The target is an exonuclease domain-containing protein from Desulfovibrio.

Target sequence: MSVFCAIDYETCGPERYAACSIGLVRIENGRLGKSFVHLIRPPSRRVLFTDVHGLTWRDLCNQPTYPELWPVIADFVQGCDGFVAHNASFDRSVWRSCCETFGLPDPNLPFYCTLKGSRATLNLSSYRLNIVCSSLGIPLNHHEALSDALGCAAIFLELGRRGLDVERMRLNPPARKKCRCS

Starting minibinder: QREIDVKRFDFADLDKKVEKRLSSPSPSSPSPSDSDHRTTIEVVRLALELIEQGKYDVVRERVR

Structure prediction before any mutation:
């Protein structure tokens, strides 16, 4: 694989499809490429987690919904072989929940986790994004989705340079279906 | 029915610009590996400056 896309979401509700911010950074041929950032109007005006992301309904109510933004997102990720995220099981769940809930054509790309990769490669007391970035000398403005996606992309590149097989970062397929077909 | 301003950055040119600048001292250890990481760090630093300065391309997209 030679084309990846780092992705970072913020959510504002308990539902995985309650995305309110997205940041994307293309990683092509071992180099950083184009990037994209946008706020998203969530399906409910009740906005949670403001203490984390700093966003309110006032910030979000005039933004496009996820389905409205989807043509731009889909075009941006076209040609990618996989997504990269720090703690990628979260971002995978948001991506898939949005596609399922809004009826969008999910390309079903694999997800690669820099937290998982960092655990396999580094010896740190914490593998939170800011700690991993600090340990690798990667600058981070850790309060913005694009900045966080950029930090994740840089971690991905450095772990690869240290010899980590990218497949060691690949998330397992989602949990198998409920097989209690009893 | 709505138009949105999409903020886009292109970091590829930064990469080339940074590699030009980093024709710096030749460490003897696995230098290519270290040089590539230094390049990535510098690209990230410049990218964060552009984000903070608001120096991005605004592309107006029509959405529904």
């Amino acid at each position: 694989m030679s084309v990846f896309c780092a992705i970072d979401y913020e959510t504002c509700g308990p539902e995985r499809y309650a995305a309110c911010s997205i940041g994307l950074v293309r990683i092509e041929n071992g180099r950083l490429g184009k990037s994209f950032v946008h706020l998203i109007r969530p399906p409910s005006r009740r906005v949670l987690f403001t203490d984390v992301h700093g966003l309110t309904w006032r910030d979000l109510c005039n933004q496009p919904t996820y389905p409205e933004l989807w043509p731009v997102i889909a075009d941006f990720v076209q040609g990618c072989d996989g997504f990269v995220a720090h703690n990628a099981s979260f971002d995978r769940s948001v991506w898939r929940s949005c596609c399922e809930t809004f009826g969008l054509p999910d390309p079903n790309l694999p997800f690669y986790c820099t937290l998982k990769g960092s655990r396999a490669t580094l010896n740190l007391s914490s593998y939170r994004l800011n700690i991993v970035c600090s340990s690798l000398g990667i600058p981070l403005n850790h309060h913005e989705a694009l900045s966080d996606a950029l930090g994740c992309a840089a971690i991905f590149l450095e772990l690869g340079r240290r010899g980590l097989d990218v497949e060691r970062m690949r998330l397992n397929p989602p949990a198998r279906k409920k097989c209690r077909c009893s | 029915q709505r138009e949105i301003d999409v903020k886009r950055f292109d970091f590829a040119d930064l990469d080339k610009k940074v590699e030009k600048r980093l024709s710096s001292p030749s460490p003897s250890s696995p230098s290519p590996s270290d040089s590539d990481h230094r390049t990535t760090i510098e690209v990230v630093r410049l990218a964060l400056e552009l984000i903070e300065q608001g120096k991005y391309d605004v592309v107006r997209e029509r959405v529904r």

All structures and effects on binding described here are computed predictions, not measurements.

## Trial 1: F11L and I41V

F11, in the binder's first helix, rests against target residues L32, G33, S35 and L150 and forms a backbone hydrogen bond with G33. I41, in the second helix, lies on the target loop at G137 and P139. Together, F11L and I41V are predicted to boost binding, and the variant becomes the template.

L11 keeps the hydrogen bond and the contacts with L32, G33 and L150, while V41 settles against G137 and I138. Binder D10 leaves target K34. Smaller hydrophobic side chains may let the helices seat more comfortably, although neither mutation can be credited alone.

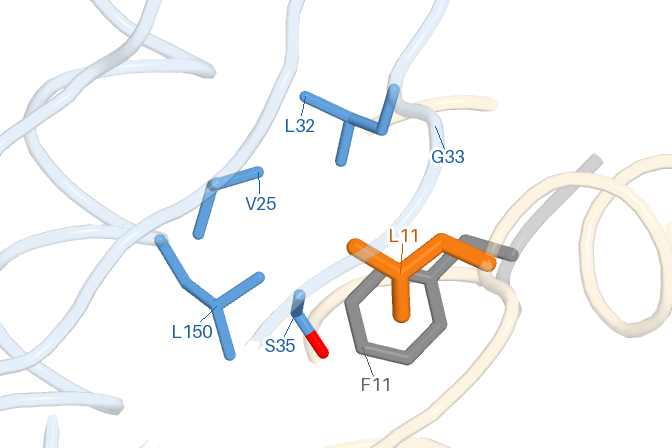
F11L beside target V25, L32, G33, S35 and L150, with the old side chain gray, the new one orange and target residues blue. Here and below, any dashes link polar atoms that lie close in one sampled model; some don't hold up in repeat predictions, and the text doesn't count them.

## Trial 2: E19A

Binder E19, in the first helix, forms a salt bridge with target R31. With E19A the design ranks about the same, and the template stands.

Alanine makes no lasting contact, and a hydrogen bond from the backbone of binder F9 to target S35 also disappears. The salt bridge seems dispensable, perhaps because binder D15 pairs with the same arginine.

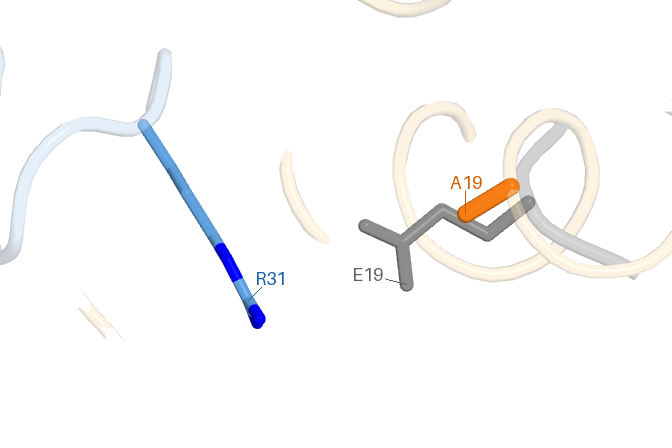
E19A and target R31.

## Trial 3: I4V and R45V

I4, on the binder's first strand, lies against target P64, and R45, in the second helix, against target P139. The combination of I4V and R45V ranks worse and is dropped.

Each valine still reaches its proline, but binder V41 loses its hold on target G137 and I138. Shortening the side chains may disturb how the second helix meets that loop, though their separate effects are unknown.

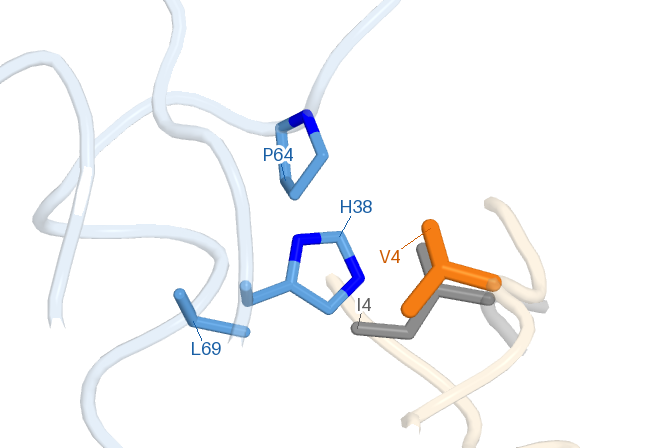
I4V with target H38, P64 and L69.

## Trial 4: I4Q and L11Y

I4Q replaces the binder's contact with target P64. L11Y replaces the leucine that sits against target L32, G33 and L150. The pair is predicted to diminish binding sharply, so the template is kept.

Q4 finds no stable partner. Y11 touches and hydrogen-bonds to target S35 but gives up the leucine's contacts, including the backbone bond to G33. Binder V43 now meets target L32, while the backbone bond between binder K7 and target V37 breaks. Both mutations bring polar groups to largely nonpolar sites, and either could unsettle the pairing of binder and target strands.

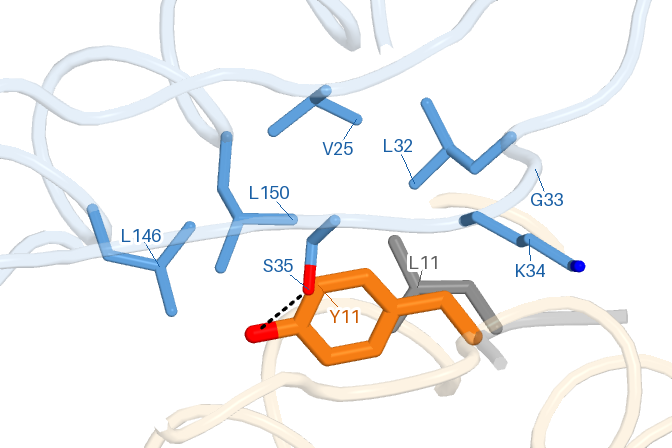
L11Y with target V25, L32, G33, K34, S35, L146 and L150.

## Trial 5: R64E

R64, the binder's last residue, only grazes target P71. Reversing its charge with R64E leaves predicted binding essentially unchanged, and the mutation is not kept.

E64 has no persistent contact with the target. A chain end this loosely engaged is probably free to face solvent with either charge.

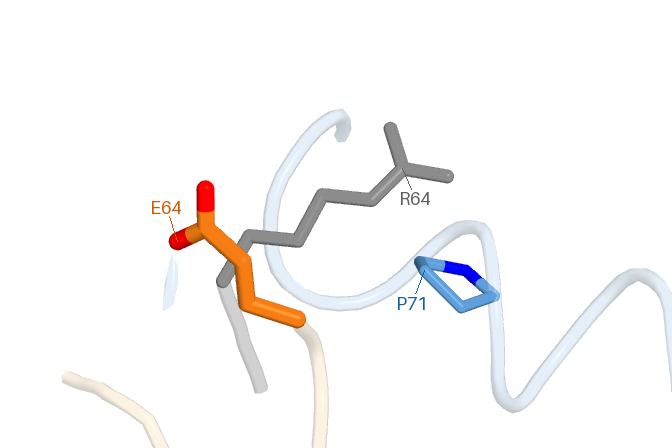
R64E near target P71.

## Trial 6: I51A

In the binder's second helix, I51 leans on target L146. I51A ranks level with the template, which stays in place.

Alanine hardly reaches L146, but nearby contacts rearrange. Binder V44 and L48 pick up target L150 and binder V41 gains P139, while L48 leaves L140. This repacking may compensate for the missing bulk.

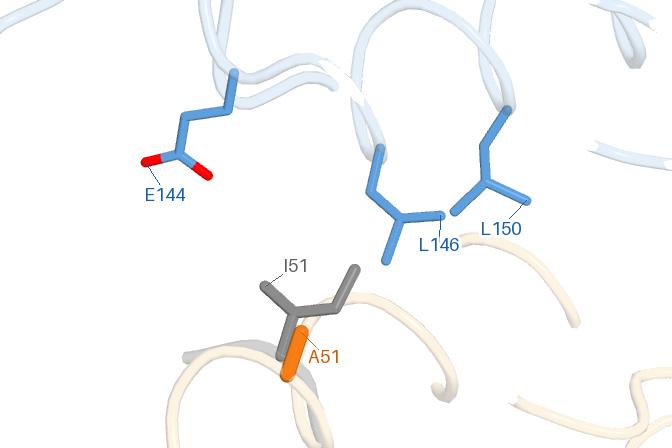
I51A with target E144, L146 and L150.

## Trial 7: D15E

D15, in the binder's first helix, both presses against target R31 and forms a salt bridge with it. D15E ranks better and is carried forward.

E15 retains the salt bridge without the close packing. Since the charge is the same, the likely benefit is geometric: an extra methylene lets the carboxylate meet the arginine from farther away. Glutamate also generally suits a helix better than aspartate.

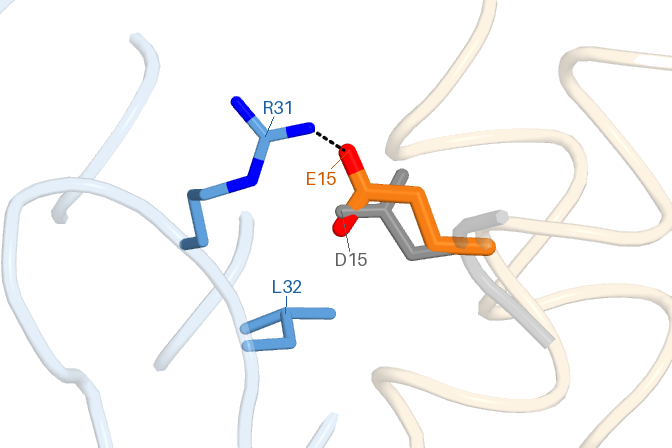
D15E with target R31 and L32.

## Trial 8: R8I

Binder R8, on the first strand, makes only glancing contact with target S35 and F36. R8I is predicted to diminish binding and is set aside.

The isoleucine packs against both residues, and binder D36 gains a contact with target R161. These contacts do not explain the decline, but they show that more packing need not mean a better rank.

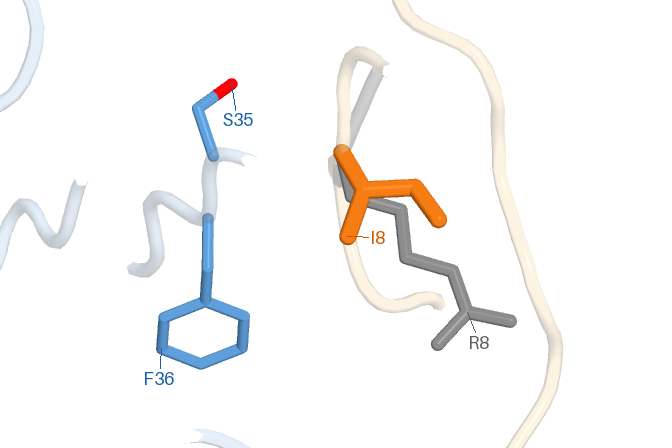
R8I with target S35 and F36.

## Trial 9: K7P and R8I

The backbone of binder K7 hydrogen-bonds to that of target V37, next to the light contact between binder R8 and target S35 and F36. K7P combined with R8I ranks worse, and the template holds.

P7 rests on V37 without the hydrogen bond, and I8 just brushes S35. Binder I4 gains target H38 and L69, while binder Y56 loses V37. Proline lacks an amide hydrogen and fits poorly into paired strands. However, R8I alone already ranks worse on this template, so the proline's own cost is uncertain.

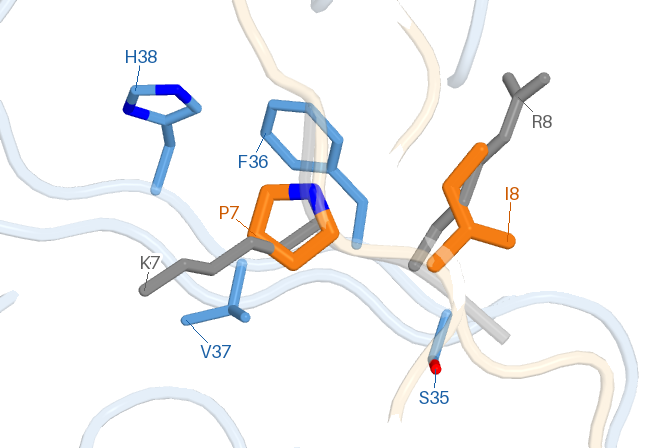
K7P and R8I along target S35, F36, V37 and H38.

## Trial 10: S33G and R64Q

S33, in the loop between the binder's helices, skims target R161, and the terminal R64 skims target E68. S33G and R64Q together make no appreciable difference to predicted binding, and neither is adopted.

G33 of the binder now lies loosely beside target N29, G30 and R31, while Q64 stays in faint contact with E68. Both positions appear too peripheral to matter much.

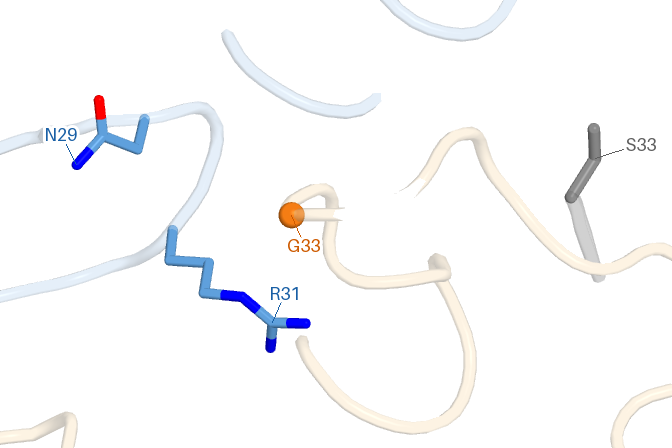
S33G near target N29 and R31, with the old binder laid onto the new pose.

## Trial 11: V41S and V63H

Binder V41 sits on target G137 and I138, and V63, near the binder's C-terminus, on target E68. With V41S and V63H the design ranks far worse and is discarded.

S41 keeps only a slight touch on the target loop, and H63 moves to target P71. Binder R2 loses target P64, although binder I4 gains H38 and L69. A small polar serine probably covers the nonpolar loop poorly, but the displaced contact at position 63 could be just as responsible.

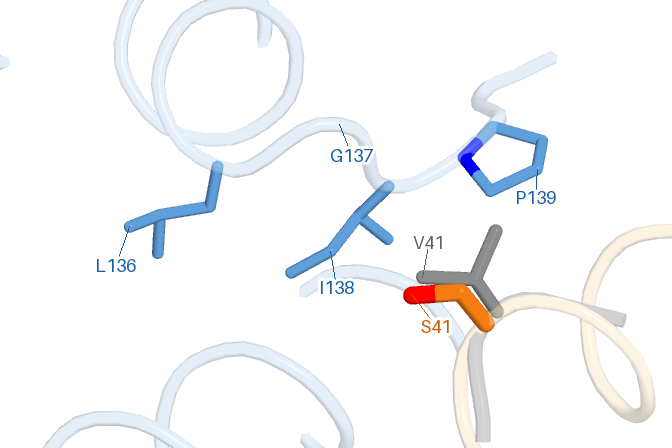
V41S with target L136, G137, I138 and P139.

## Trial 12: D34L

D34, in the loop joining the binder's helices, lies just within reach of target R161. D34L is neutral for predicted binding, leaving the template as it is.

L34 makes only passing contact with target N29 and R31. A hydrophobic side chain presumably gains little where there is no pocket to bury it.

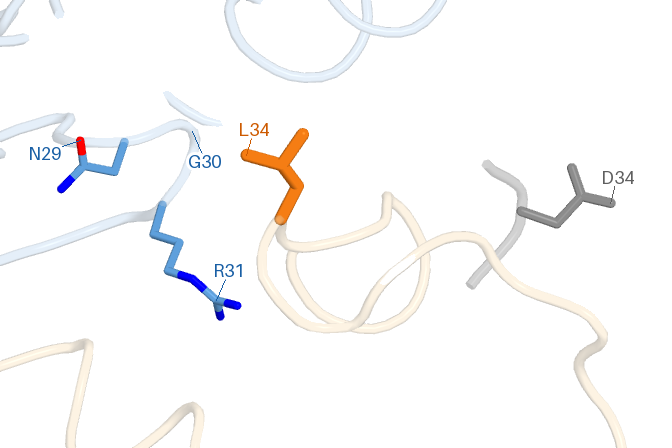
D34L near target N29, G30 and R31, with the old binder laid onto the new pose.

## Trial 13: F9I, D13E and V63I

F9, on the binder's first strand, hydrogen-bonds through its backbone to target S35 and touches target L146 with its ring. Binder D13, in the first helix, has no regular partner, and binder V63 lies on target E68. F9I, D13E and V63I together are predicted to boost binding, and all three enter the template.

I9 preserves the bonds to S35 but not the L146 contact, E13 remains off the interface, and I63 stays on E68. Binder R2 leaves target P64. The contacts offer no clear explanation. Isoleucine favors strands and glutamate favors helices, so the benefit may come through the binder's own structure, but no single mutation is isolated.

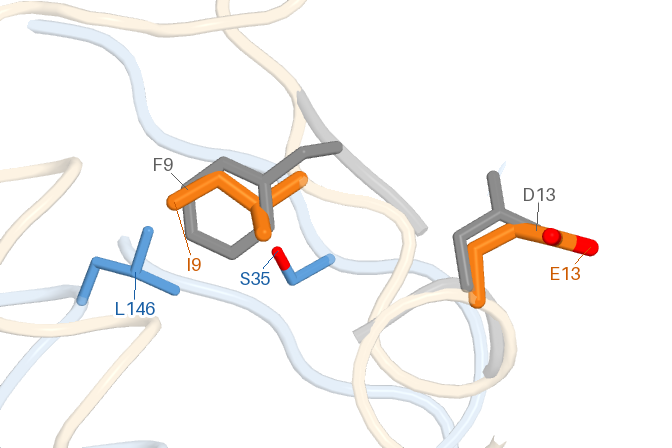
F9I and D13E with target S35 and L146.

## Trial 14: E61R

E61, on the binder's second strand, lies across target V72. The rank holds steady with E61R, which is not carried forward.

R61 keeps that contact and adds a salt bridge to target D75. The aliphatic stem of either residue can cover the valine, and an exposed ion pair may add little because it competes with water.

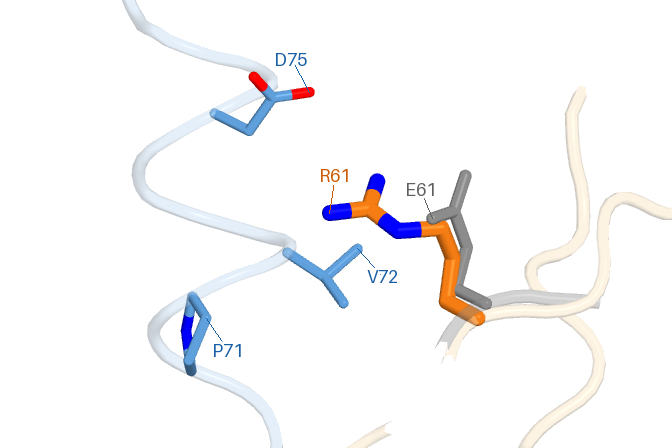
E61R with target P71, V72 and D75.

## Trial 15: E52A

Binder E52, in the second helix, has no sustained contact with the target. E52A ranks much as the template does, so the glutamate stays.

A52 is equally uninvolved, although binder I4 gains a contact with target H38 elsewhere. Position 52 probably has little role in recognition.

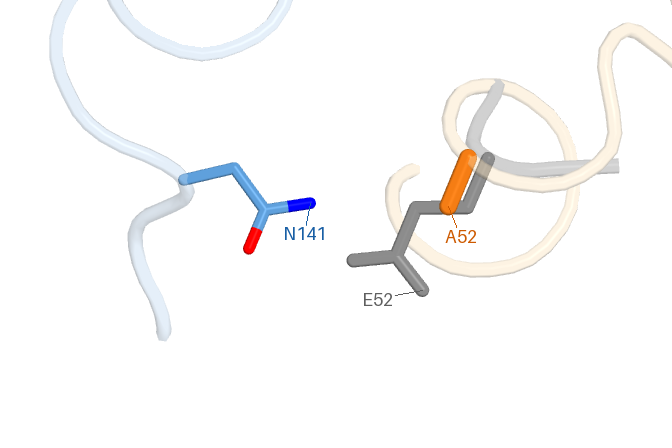
E52A near target N141.

## Trial 16: R8I

R8I is now made on the template that carries I9, E13 and I63, where binder R8 lightly touches target S35. This time predicted binding is about the same, and the template is retained.

I8 packs against target F36, again without benefit. The contrast with trial 8 suggests that the mutation's effect depends on its background, perhaps on the neighboring residue at position 9.

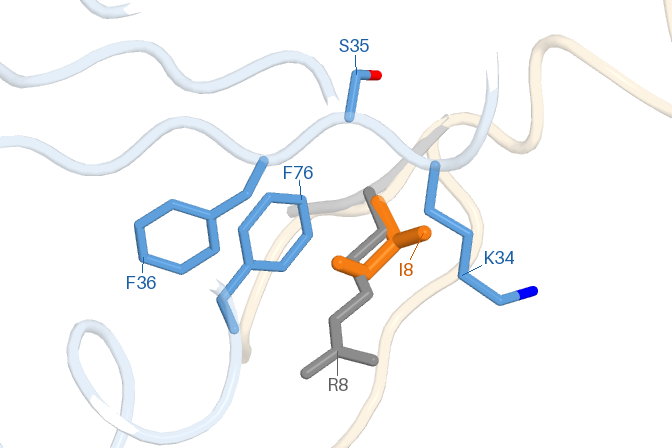
R8I with target K34, S35, F36 and F76.

## Trial 17: R8I and K17E

R8I, at the binder's light contact with target S35, is paired with K17E, at a first-helix position with no steady target partner. The variant ranks on a par with the template and does not replace it.

I8 again meets target F36, and E17 stays clear of the target. As R8I alone is neutral here, the charge reversal at position 17 appears neutral too.

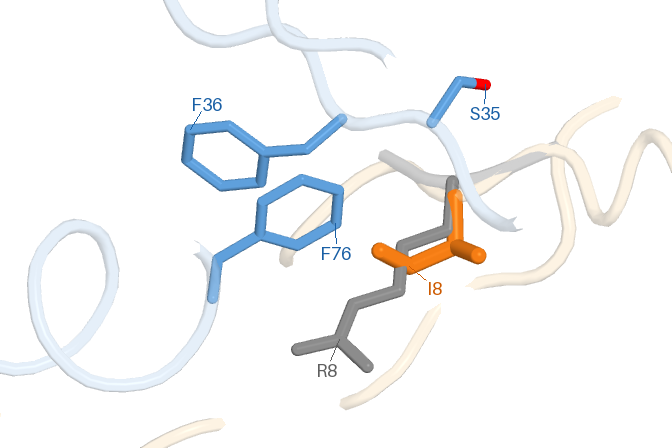
R8I with target S35, F36 and F76.

## Trial 18: L11E and I51V

Binder L11 nestles among target L32, G33, S35 and L150, with its backbone bonded to G33, while binder I51 rests on target L146. L11E with I51V is predicted to diminish binding greatly, and the pair is rejected.

E11 abandons that site for target K34, and V51 scarcely reaches L146. The backbone pairing of binder I9 with target S35 is lost, as is the salt bridge from binder D10 to K34. Because the more drastic I51A was tolerated on an earlier template, L11E is the likelier cause: a carboxylate is costly to bury in a nonpolar site.

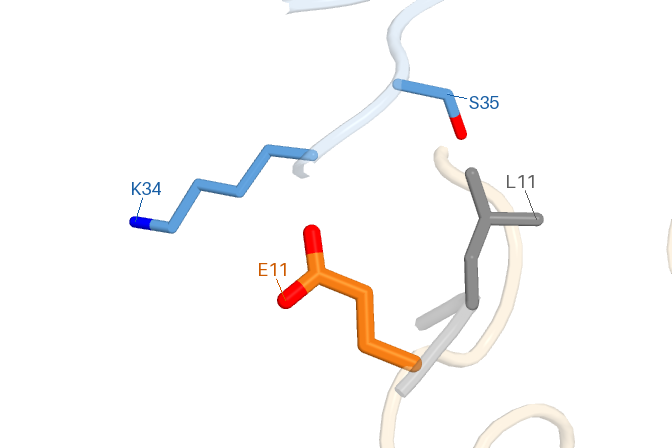
L11E with target K34 and S35, the old binder laid onto the new pose.

## The resulting design and its target

The best design is the template from trial 13, carrying F9I, F11L, D13E, D15E, I41V and V63I. It ranks far better than the starting binder, and its interface is predicted with confidence.

Final sequence: QREIDVKRIDLAELEKKVEKRLSSPSPSSPSPSDSDHRTTVEVVRLALELIEQGKYDVVRERIR

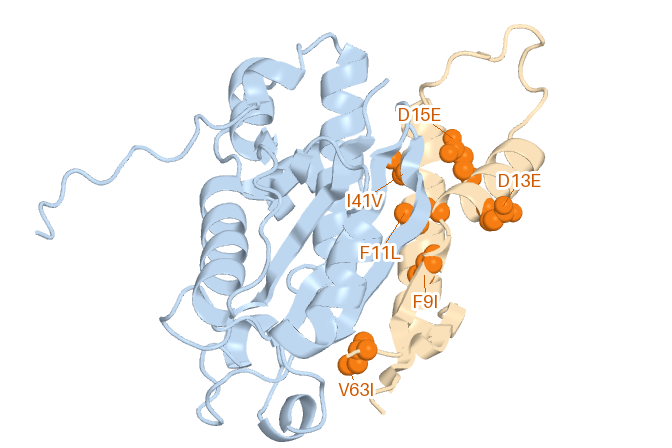
The whole final complex, with the target pale blue, the binder pale orange and side chains that differ from the start as orange spheres.

The predictions favor a binder that pairs with the target strand running from G33 to H38, using the backbones of binder residues 5, 7, 9 and 11. Leucine at position 11 suits the adjoining nonpolar site formed by target L32 and L150. Variants with tyrosine or glutamate there lose backbone bonds and rank far worse, though each carries a second mutation.

Hydrophobic side chains flank this pairing. On one side, binder I4, V6 and I63 meet target P64, F36, V72 and E68. On the other, binder V41, V44 and L48 cover the target loop from G137 to L140, beside a binder H37 that hydrogen-bonds to target L136 and E158. Variants with polar replacements at positions 4, 41 and 63 fare badly, again in pairs, so aliphatic residues are the safer choice. Proline within the pairing strand is best avoided on chemical grounds.

Among charged contacts, the clearest predicted preference is for glutamate at binder position 15, facing target R31. The salt bridges from positions 19 and 61 matter little, as do the changes tried at positions 17, 33, 34, 51, 52 and 64. Extra hydrophobic packing at position 8 brings no predicted gain.